Target, a STAS domain-containing protein from Thermomonosporaceae: MGSVTPLILEPLAGRPGLKVAGEINVSNRTAWTGTLEQLARSEPEIHLEMSGLRMVDAGGAAAVAVTAQRLTPRGRVVLHDPPPALCRILDLLWPEAAGIEVTGR

Starting design, an 89-residue minibinder: MERIIDRLSRVREFLEIVGHYDVASAVAEVLRHVRGMGYEEIKEKARELIKEVEKKIEEEKDPWMKVLLEAVRQTLEFVIEDAEEEMNN

Here is the predicted structure of the unmutated complex.
């Protein structure tokens, strides 16, 4: 009976994307990846405001990278204030990451 | 040579983050000796590491972790390409 921290995804005002808060983990992976996939179908540039995101597992990070790959070369994912752990995973595996921009760090 | 070391270091760190300590240790062992290896030996060690990663990919049930492990495998393929490039100069 472990603690489950919720994932909160809210549409941003004024641009395509999400305000992301809480934790991304295996229990909410489907909601996370499904939401990103839906945005990528309709938007060339996706903004993720992540200042309230406290934890992301490696699988959650992979969803960001996959989404960015699907949008490149004409689109991108913009990460606003991402957790350092997310940035590190992306830097380790995709150091020449086309389609990912990081701001606020 | 420094690019090869950088790629191996990144792979080792990622594998530790995700808990594949056995493969991470194998990468660390290569790293400890890589400066004294010829490029043909580096290629052979990288191929061995790729086989270890491929086993982890086959065992993995989470499709997103498979994506990450495939990125690791591709990074090790870049080690082979870098070594081949050095051998051709």

The site is a mostly helical, largely nonpolar surface. Target R29, T33, A58, G59, A62, A63 and V66 form one part, and target R88, I89 and the stretch from D91 to P95 form the other. The starting binder meets it with R10, E13 and F14 on helix 1, D62 in a loop, and W64, V67, L68 and A71 on helix 4.

Every structure and outcome here is computed, and none rests on a binding measurement. Each candidate is made from the baseline, meaning the best design so far, and compared with it. Swaps always refer to binder residues.

F14->Y + L68->V alters both contact helices. F14 rests against target L93, while L68 lies among target A58, A62, L93 and W94. The pair is computed to be unfavorable and is dropped. The model cannot place this candidate reliably, so there are no new contacts to read. An added hydroxyl or a shorter, branched side chain could each disturb a nonpolar patch.

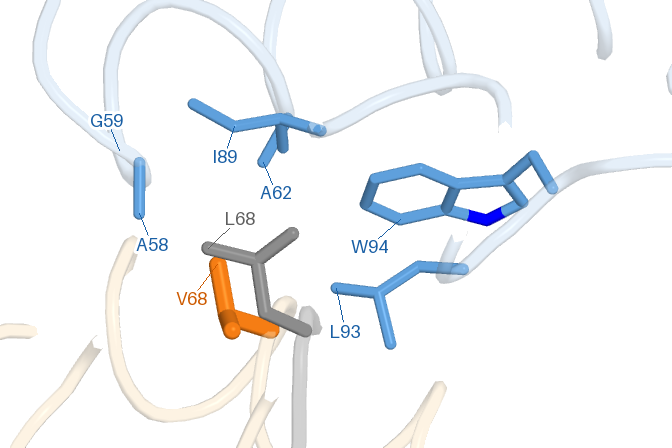
L68->V near target A58, A62, L93 and W94, with the old side chain in gray, the new one in orange and target residues in blue. In every panel, a dashed line is a polar contact in that particular model; the text counts only contacts that most of the models share.

L68->W puts a large aromatic ring where leucine touches target A58, A62, L93 and W94. By the score it is inferior, and leucine stays. The tryptophan hydrogen-bonds to the backbone of target A58 and contacts A58, A61, A62, I89 and L93, but binder A71 loses target W94. The ring may win its contacts at the expense of the surrounding helix's fit.

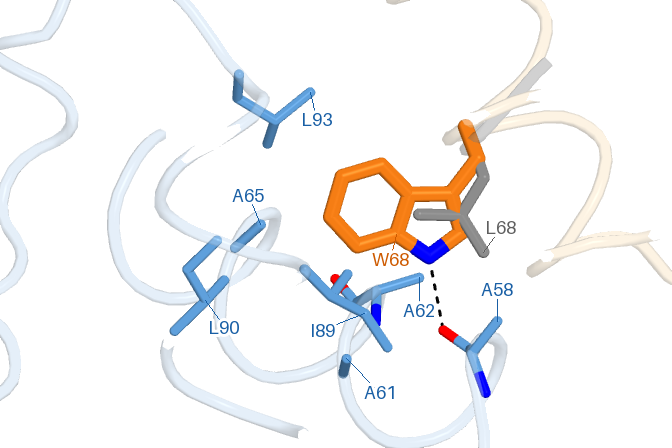
L68->W among target A58, A61, A62, I89 and L93.

H20->L + T75->I replaces a loop histidine that has no lasting target contact and a helix 4 threonine that only grazes target L93. This candidate is superior by the score and becomes the baseline. I75 now sits against L93, while L20 still has no partner on the target. Extending the nonpolar patch is the likelier explanation, though neither swap is tested alone.

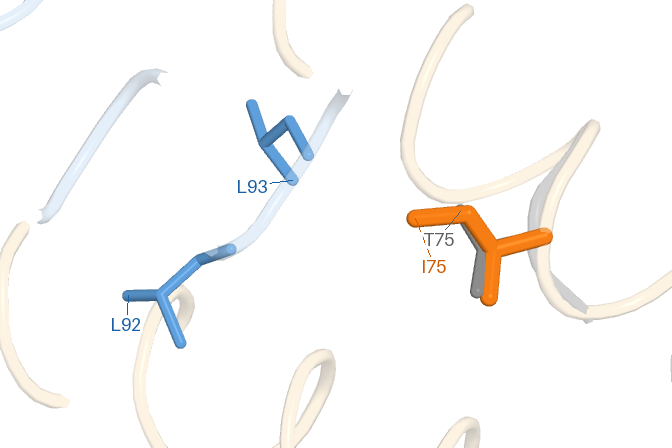
T75->I beside target L92 and L93.

F78->R places a charge on helix 4, where the phenylalanine makes no consistent contact with the target. The swap is computed to be favorable and is carried forward. R78 does not engage the target either, although binder R10 gains a salt bridge to target D91. Arginine may suit a position outside the interface better, but its own contacts offer no explanation.

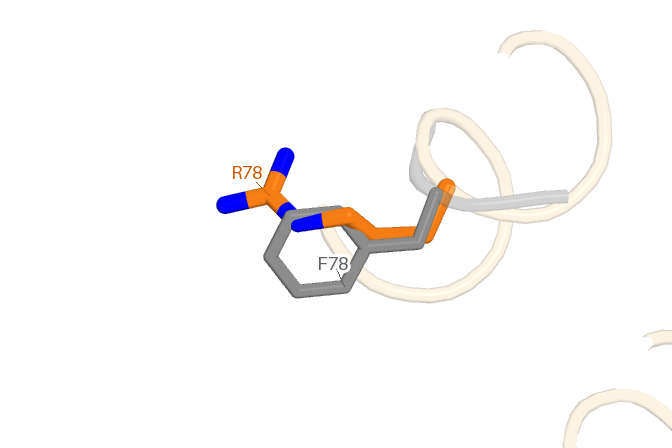
F78->R, with no target residue near enough to draw.

G38->S adds a small side chain to a loop glycine that does not engage the target. The score is essentially unchanged, so glycine stays. Serine finds no target partner either.

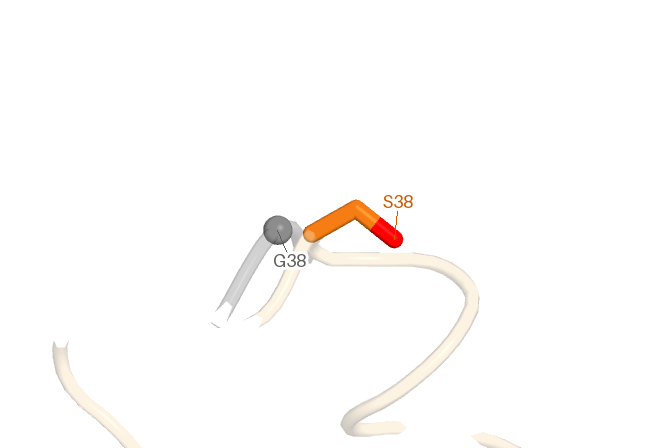
G38->S, with no target residue within drawing range.

R10->M + F14->R changes the contact face of helix 1. R10 binds target D91 through a salt bridge and a hydrogen bond to its backbone, and lies along L92 and P95; F14 touches target L93. The result is far inferior by the score and is discarded. No dependable bound arrangement emerges. Methionine cannot supply arginine's polar bonds, and R14 would bring a charge to a nonpolar surface, so either could be responsible.

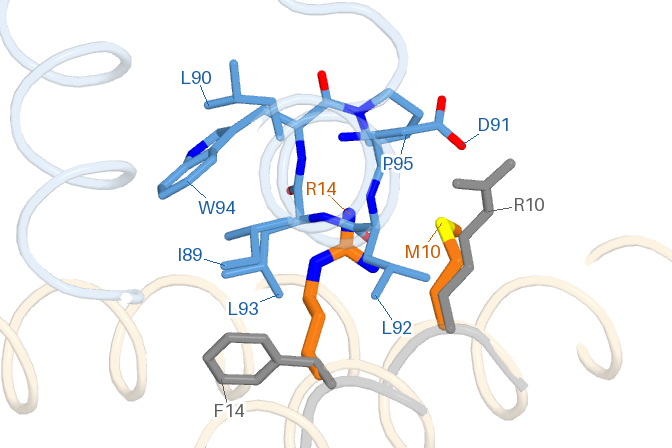
R10->M + F14->R laid onto the baseline's pose, near target D91, L92, L93 and P95.

R10->Y + W64->S replaces the arginine at target D91, L92 and P95, along with the tryptophan that spreads over target R29, T33, G59, A62, A63 and V66. This is computed to be strongly unfavorable, and the baseline stands. The candidate's position on the target is uncertain. Losing a charge pair and a broad ring together probably removes support from both parts of the site.

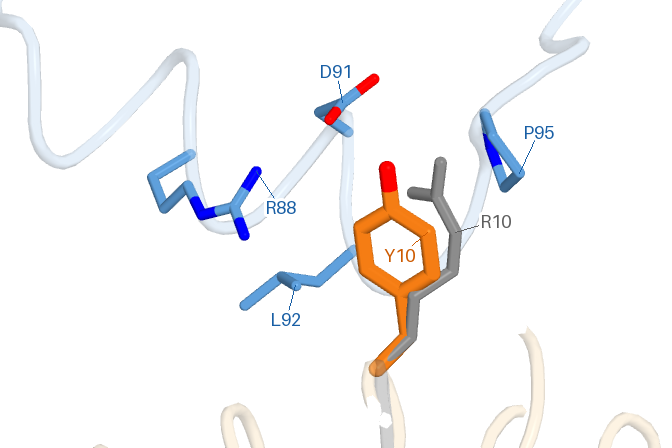
R10->Y laid onto the baseline's pose, near target R88, D91, L92 and P95.

L68->I keeps the size of the side chain facing target A58, A62, L93 and W94 but moves its branch point. The score puts it far below the baseline, and it is dropped as inferior. I68 keeps only A58 and A62; binder A71 loses target L93, while binder F14 picks up target A58. Branching next to the backbone, called beta-branching, restricts a side chain in a helix and may shift how helix 4 seats.

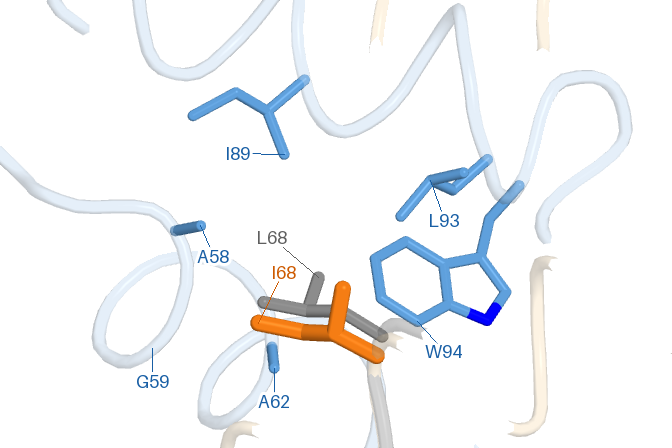
L68->I facing target A58, A62, L93 and W94.

L68->A cuts the same leucine, between target A58, A62, L93 and W94, down to a methyl group. It is computed to be favorable and joins the baseline. A68 only brushes those residues, but binder F14 now reaches target A58 and I89 as well as L93. Binder D62 also comes near the like-charged target D57. A small residue plausibly lets the binder settle closer, which would outweigh that repulsion.

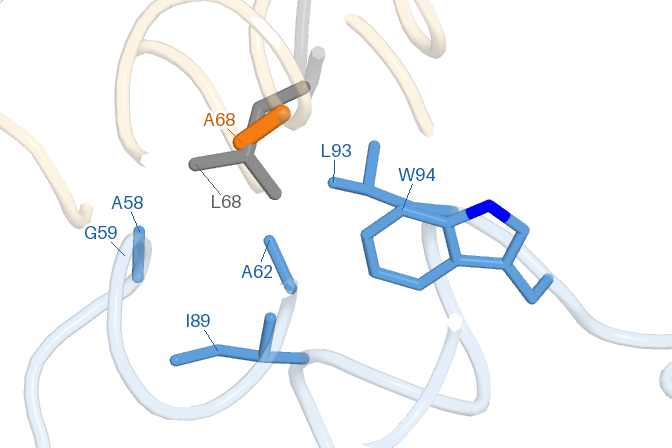
L68->A facing target A58, A62, I89, L93 and W94.

I17->L + W64->E changes a helix 1 residue in slight contact with target L92 and the ring covering target R29, T33, G59, A62, A63 and V66. The candidate is inferior by the score and is not kept. E64 retains R29, T33 and G59 but leaves the nonpolar A62, A63 and V66. L17 meets target I89 as binder F14 loses it, and binder V67 touches target V66. The missing ring is a likely cost, though the rearrangement at I89 may contribute.

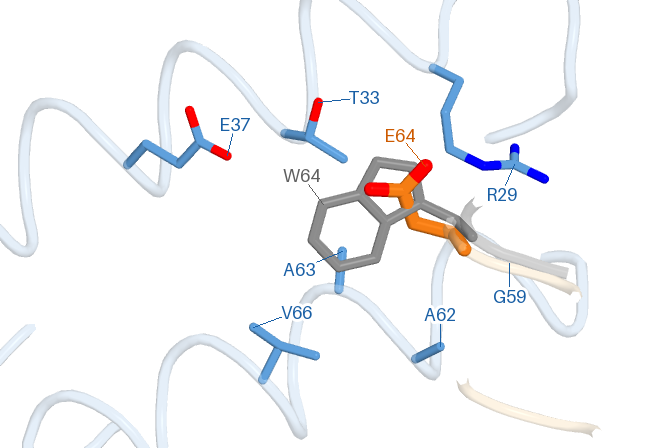
W64->E near target R29, T33, G59, A62, A63 and V66.

W64->Y offers a different aromatic ring to the patch that tryptophan covers, from target R29 and T33 across to V66. The two designs score about level, and tryptophan stays. Tyrosine reaches all the same residues, and binder V67 adds target V66. This suggests that the patch accepts a broad aromatic face without requiring tryptophan itself.

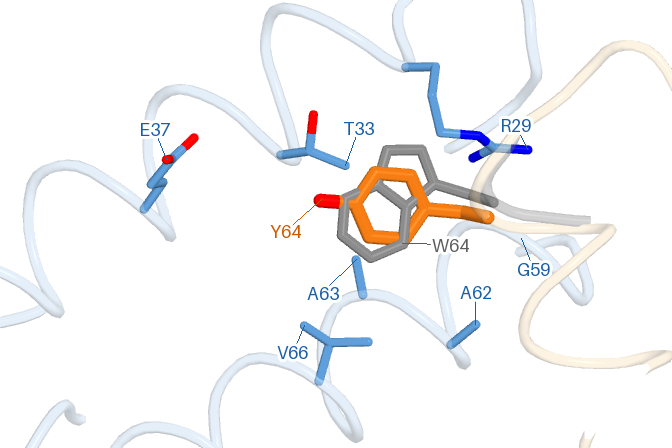
W64->Y near target R29, T33, G59, A62, A63 and V66.

F14->M + V18->A acts on helix 1, where F14 contacts target A58, I89 and L93 and V18 skims A58. The pair is computed to be roughly neutral and is not adopted. M14 lies against target I89, L92 and L93, and A18 has no stable contact. Binder I17, M65 and A68 gain target I89, G59 and A58 respectively, while R10 loses its hydrogen bond to the target D91 backbone. The gains and losses appear to cancel.

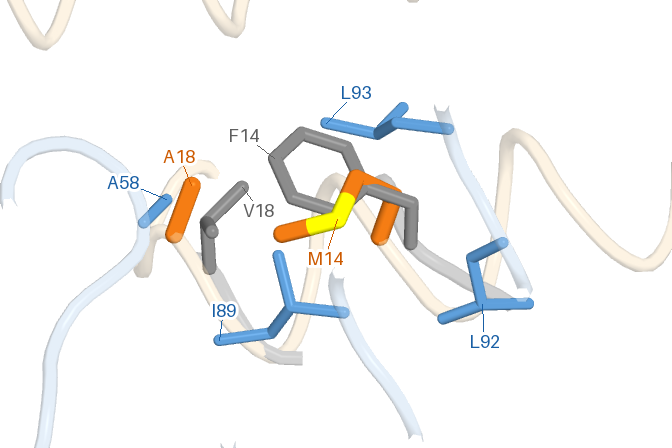
F14->M + V18->A beside target A58, I89, L92 and L93.

E13->Q removes the charge from a glutamate that pairs with target R88 and leans on L92. The score hardly moves, and the baseline is retained. Q13 keeps L92 without the salt bridge. Binder R10 shifts its hydrogen bond from the backbone of target D91 to that of L92, and binder I17 meets target R88. The charge pair seems dispensable or easily offset.

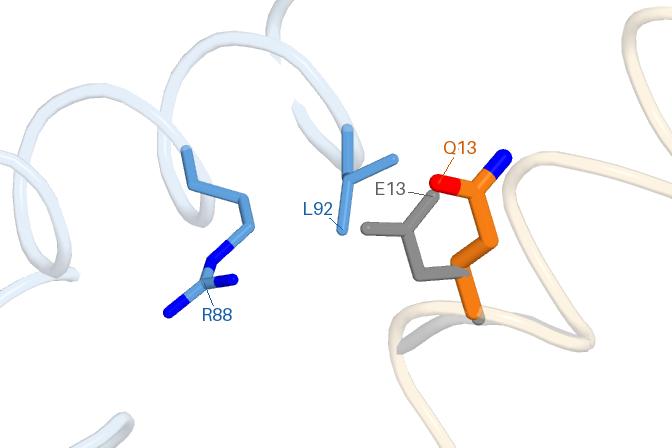
E13->Q beside target R88 and L92.

E13->A removes most of that side chain from beside target R88 and L92. This too is computed to be about neutral, and glutamate stays. Alanine still touches L92, with no new contacts elsewhere. The salt bridge probably contributes little, as is common where water competes for the charges.

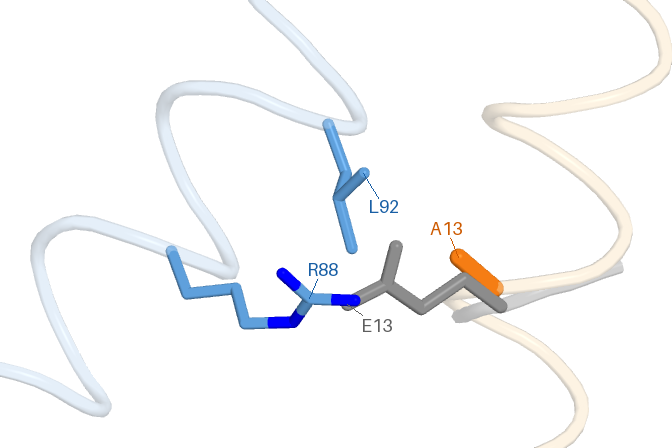
E13->A beside target R88 and L92.

W64->H + V67->M changes neighboring turns of helix 4. W64 spans the patch from target R29 to V66, and V67 in this baseline touches target A62. By the score the candidate is much inferior, and it is set aside. H64 keeps the tryptophan's partners except V66, which M67 takes up. The smaller, more polar ring may cover the patch less well, but such similar contacts do not explain so large a drop or show which swap causes it.

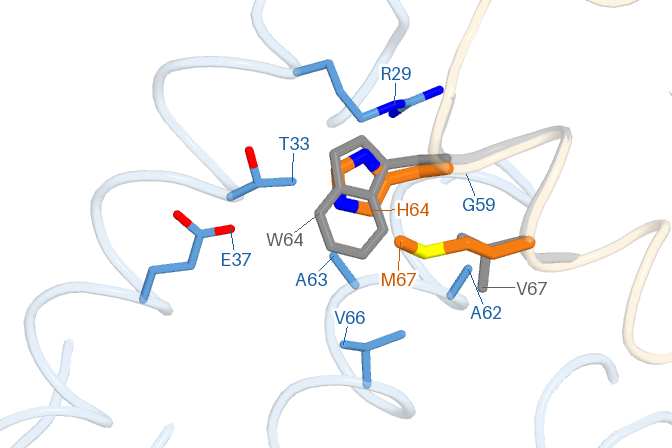
W64->H + V67->M near target R29, T33, G59, A62, A63 and V66.

A71->K puts a long, charged side chain where alanine meets target L93 and W94. There is no appreciable change in score, so alanine remains. Lysine preserves both contacts and adds a salt bridge to target E96. The cost of ordering and partly desolvating a flexible side chain may offset the new pairing.

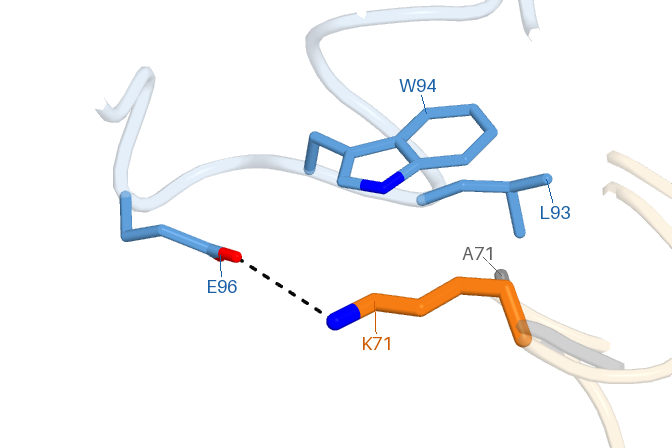
A71->K beside target L93, W94 and E96.

E13->N + A71->P replaces the glutamate at target R88 and L92 and the alanine at target L93 and W94. The combination is computed to be highly unfavorable and is rejected. N13 keeps L92 without the salt bridge, P71 keeps both partners, and binder A68 gains target A58. Since other swaps at 13 are tolerated, suspicion falls on proline, which lacks the backbone hydrogen that a helix needs. Asparagine is also a weak helix former and may share the cost.

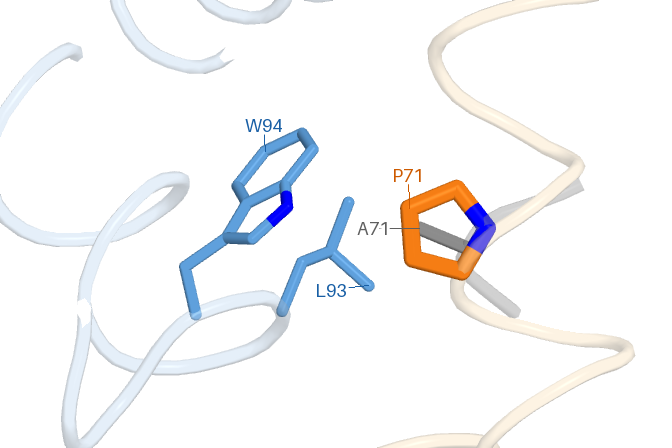
A71->P beside target L93 and W94.

E13->Q + F14->R changes the partner of target R88 and L92 together with the ring against target A58, I89 and L93. It proves far inferior by the score, leaving the baseline in place. R14 contacts target L92 and L93 and hydrogen-bonds to the L92 backbone, while Q13 scarcely reaches L92. Binder I17 and A68 gain contacts, but R10 loses target L92, P95 and its hydrogen bond to D91. Because E13->Q alone is neutral, arginine is the likely cause, abandoning the nonpolar A58 and I89 and displacing R10.

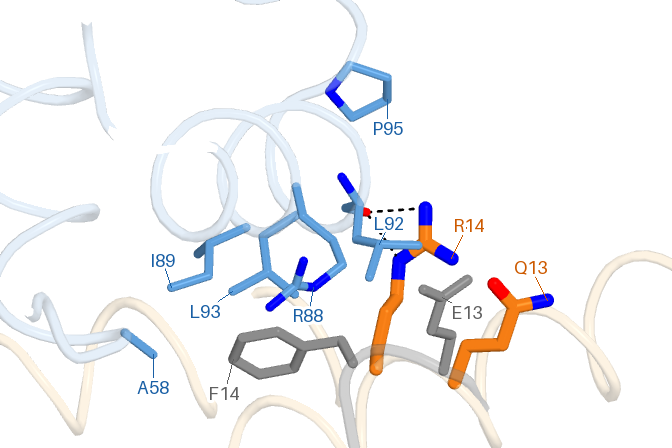
E13->Q + F14->R near target A58, R88, I89, L92 and L93.

A68->V enlarges the alanine that lightly touches target A58, A62, L93 and W94. The swap is computed to be unfavorable, and alanine stays. Valine presses on A58, and binder D62 is no longer close to target D57. This fits a beta-branched residue holding helix 4 out of its preferred position, as inferred for isoleucine.

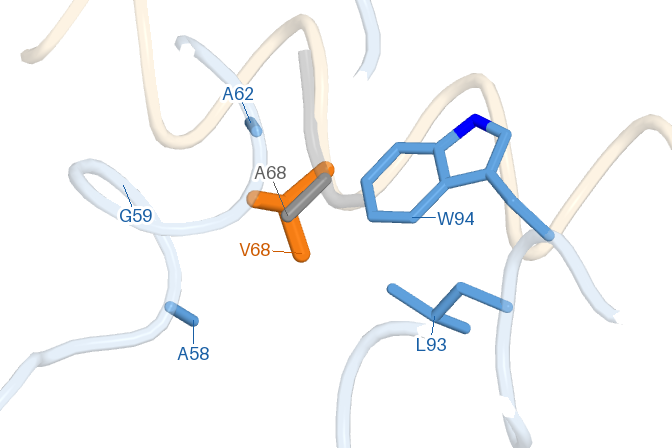
A68->V facing target A58, A62, L93 and W94.

The best design overall carries H20->L + L68->A + T75->I + F78->R. It is far superior to the start by the score, and its interface is predicted with confidence.

Final design: MERIIDRLSRVREFLEIVGLYDVASAVAEVLRHVRGMGYEEIKEKARELIKEVEKKIEEEKDPWMKVALEAVRQILERVIEDAEEEMNN

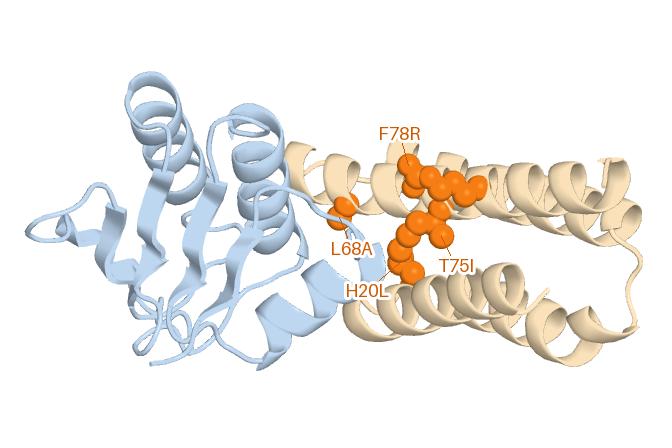
The whole final complex, with the target in pale blue, the binder in pale orange and side chains that differ from the start as orange spheres.

The predictions favor a binder that lays a close-fitting nonpolar face across this site. On helix 4, they favor a broad aromatic at 64, tryptophan or tyrosine, over target R29, T33, G59, A62, A63 and V66. Position 68 does best with alanine, which appears to let F14 reach target A58 and I89. Alanine or lysine serves at 71 against target L93 and W94, and isoleucine at 75, introduced together with L20, extends the contact with L93. Away from the interface, arginine is favored over phenylalanine at 78.

On helix 1, the predictions favor keeping R10 at target D91, L92 and P95, and a nonpolar side chain at 14, either phenylalanine or methionine as tested with A18. Position 13 accepts glutamate, glutamine or alanine, and salt bridges from 13 or 71 bring little predicted benefit.

The clearest things to avoid are tryptophan and beta-branched residues at 68, and arginine at 14. Paired swaps also argue, less directly, against replacing R10, against smaller polar residues at 64, and against proline within helix 4.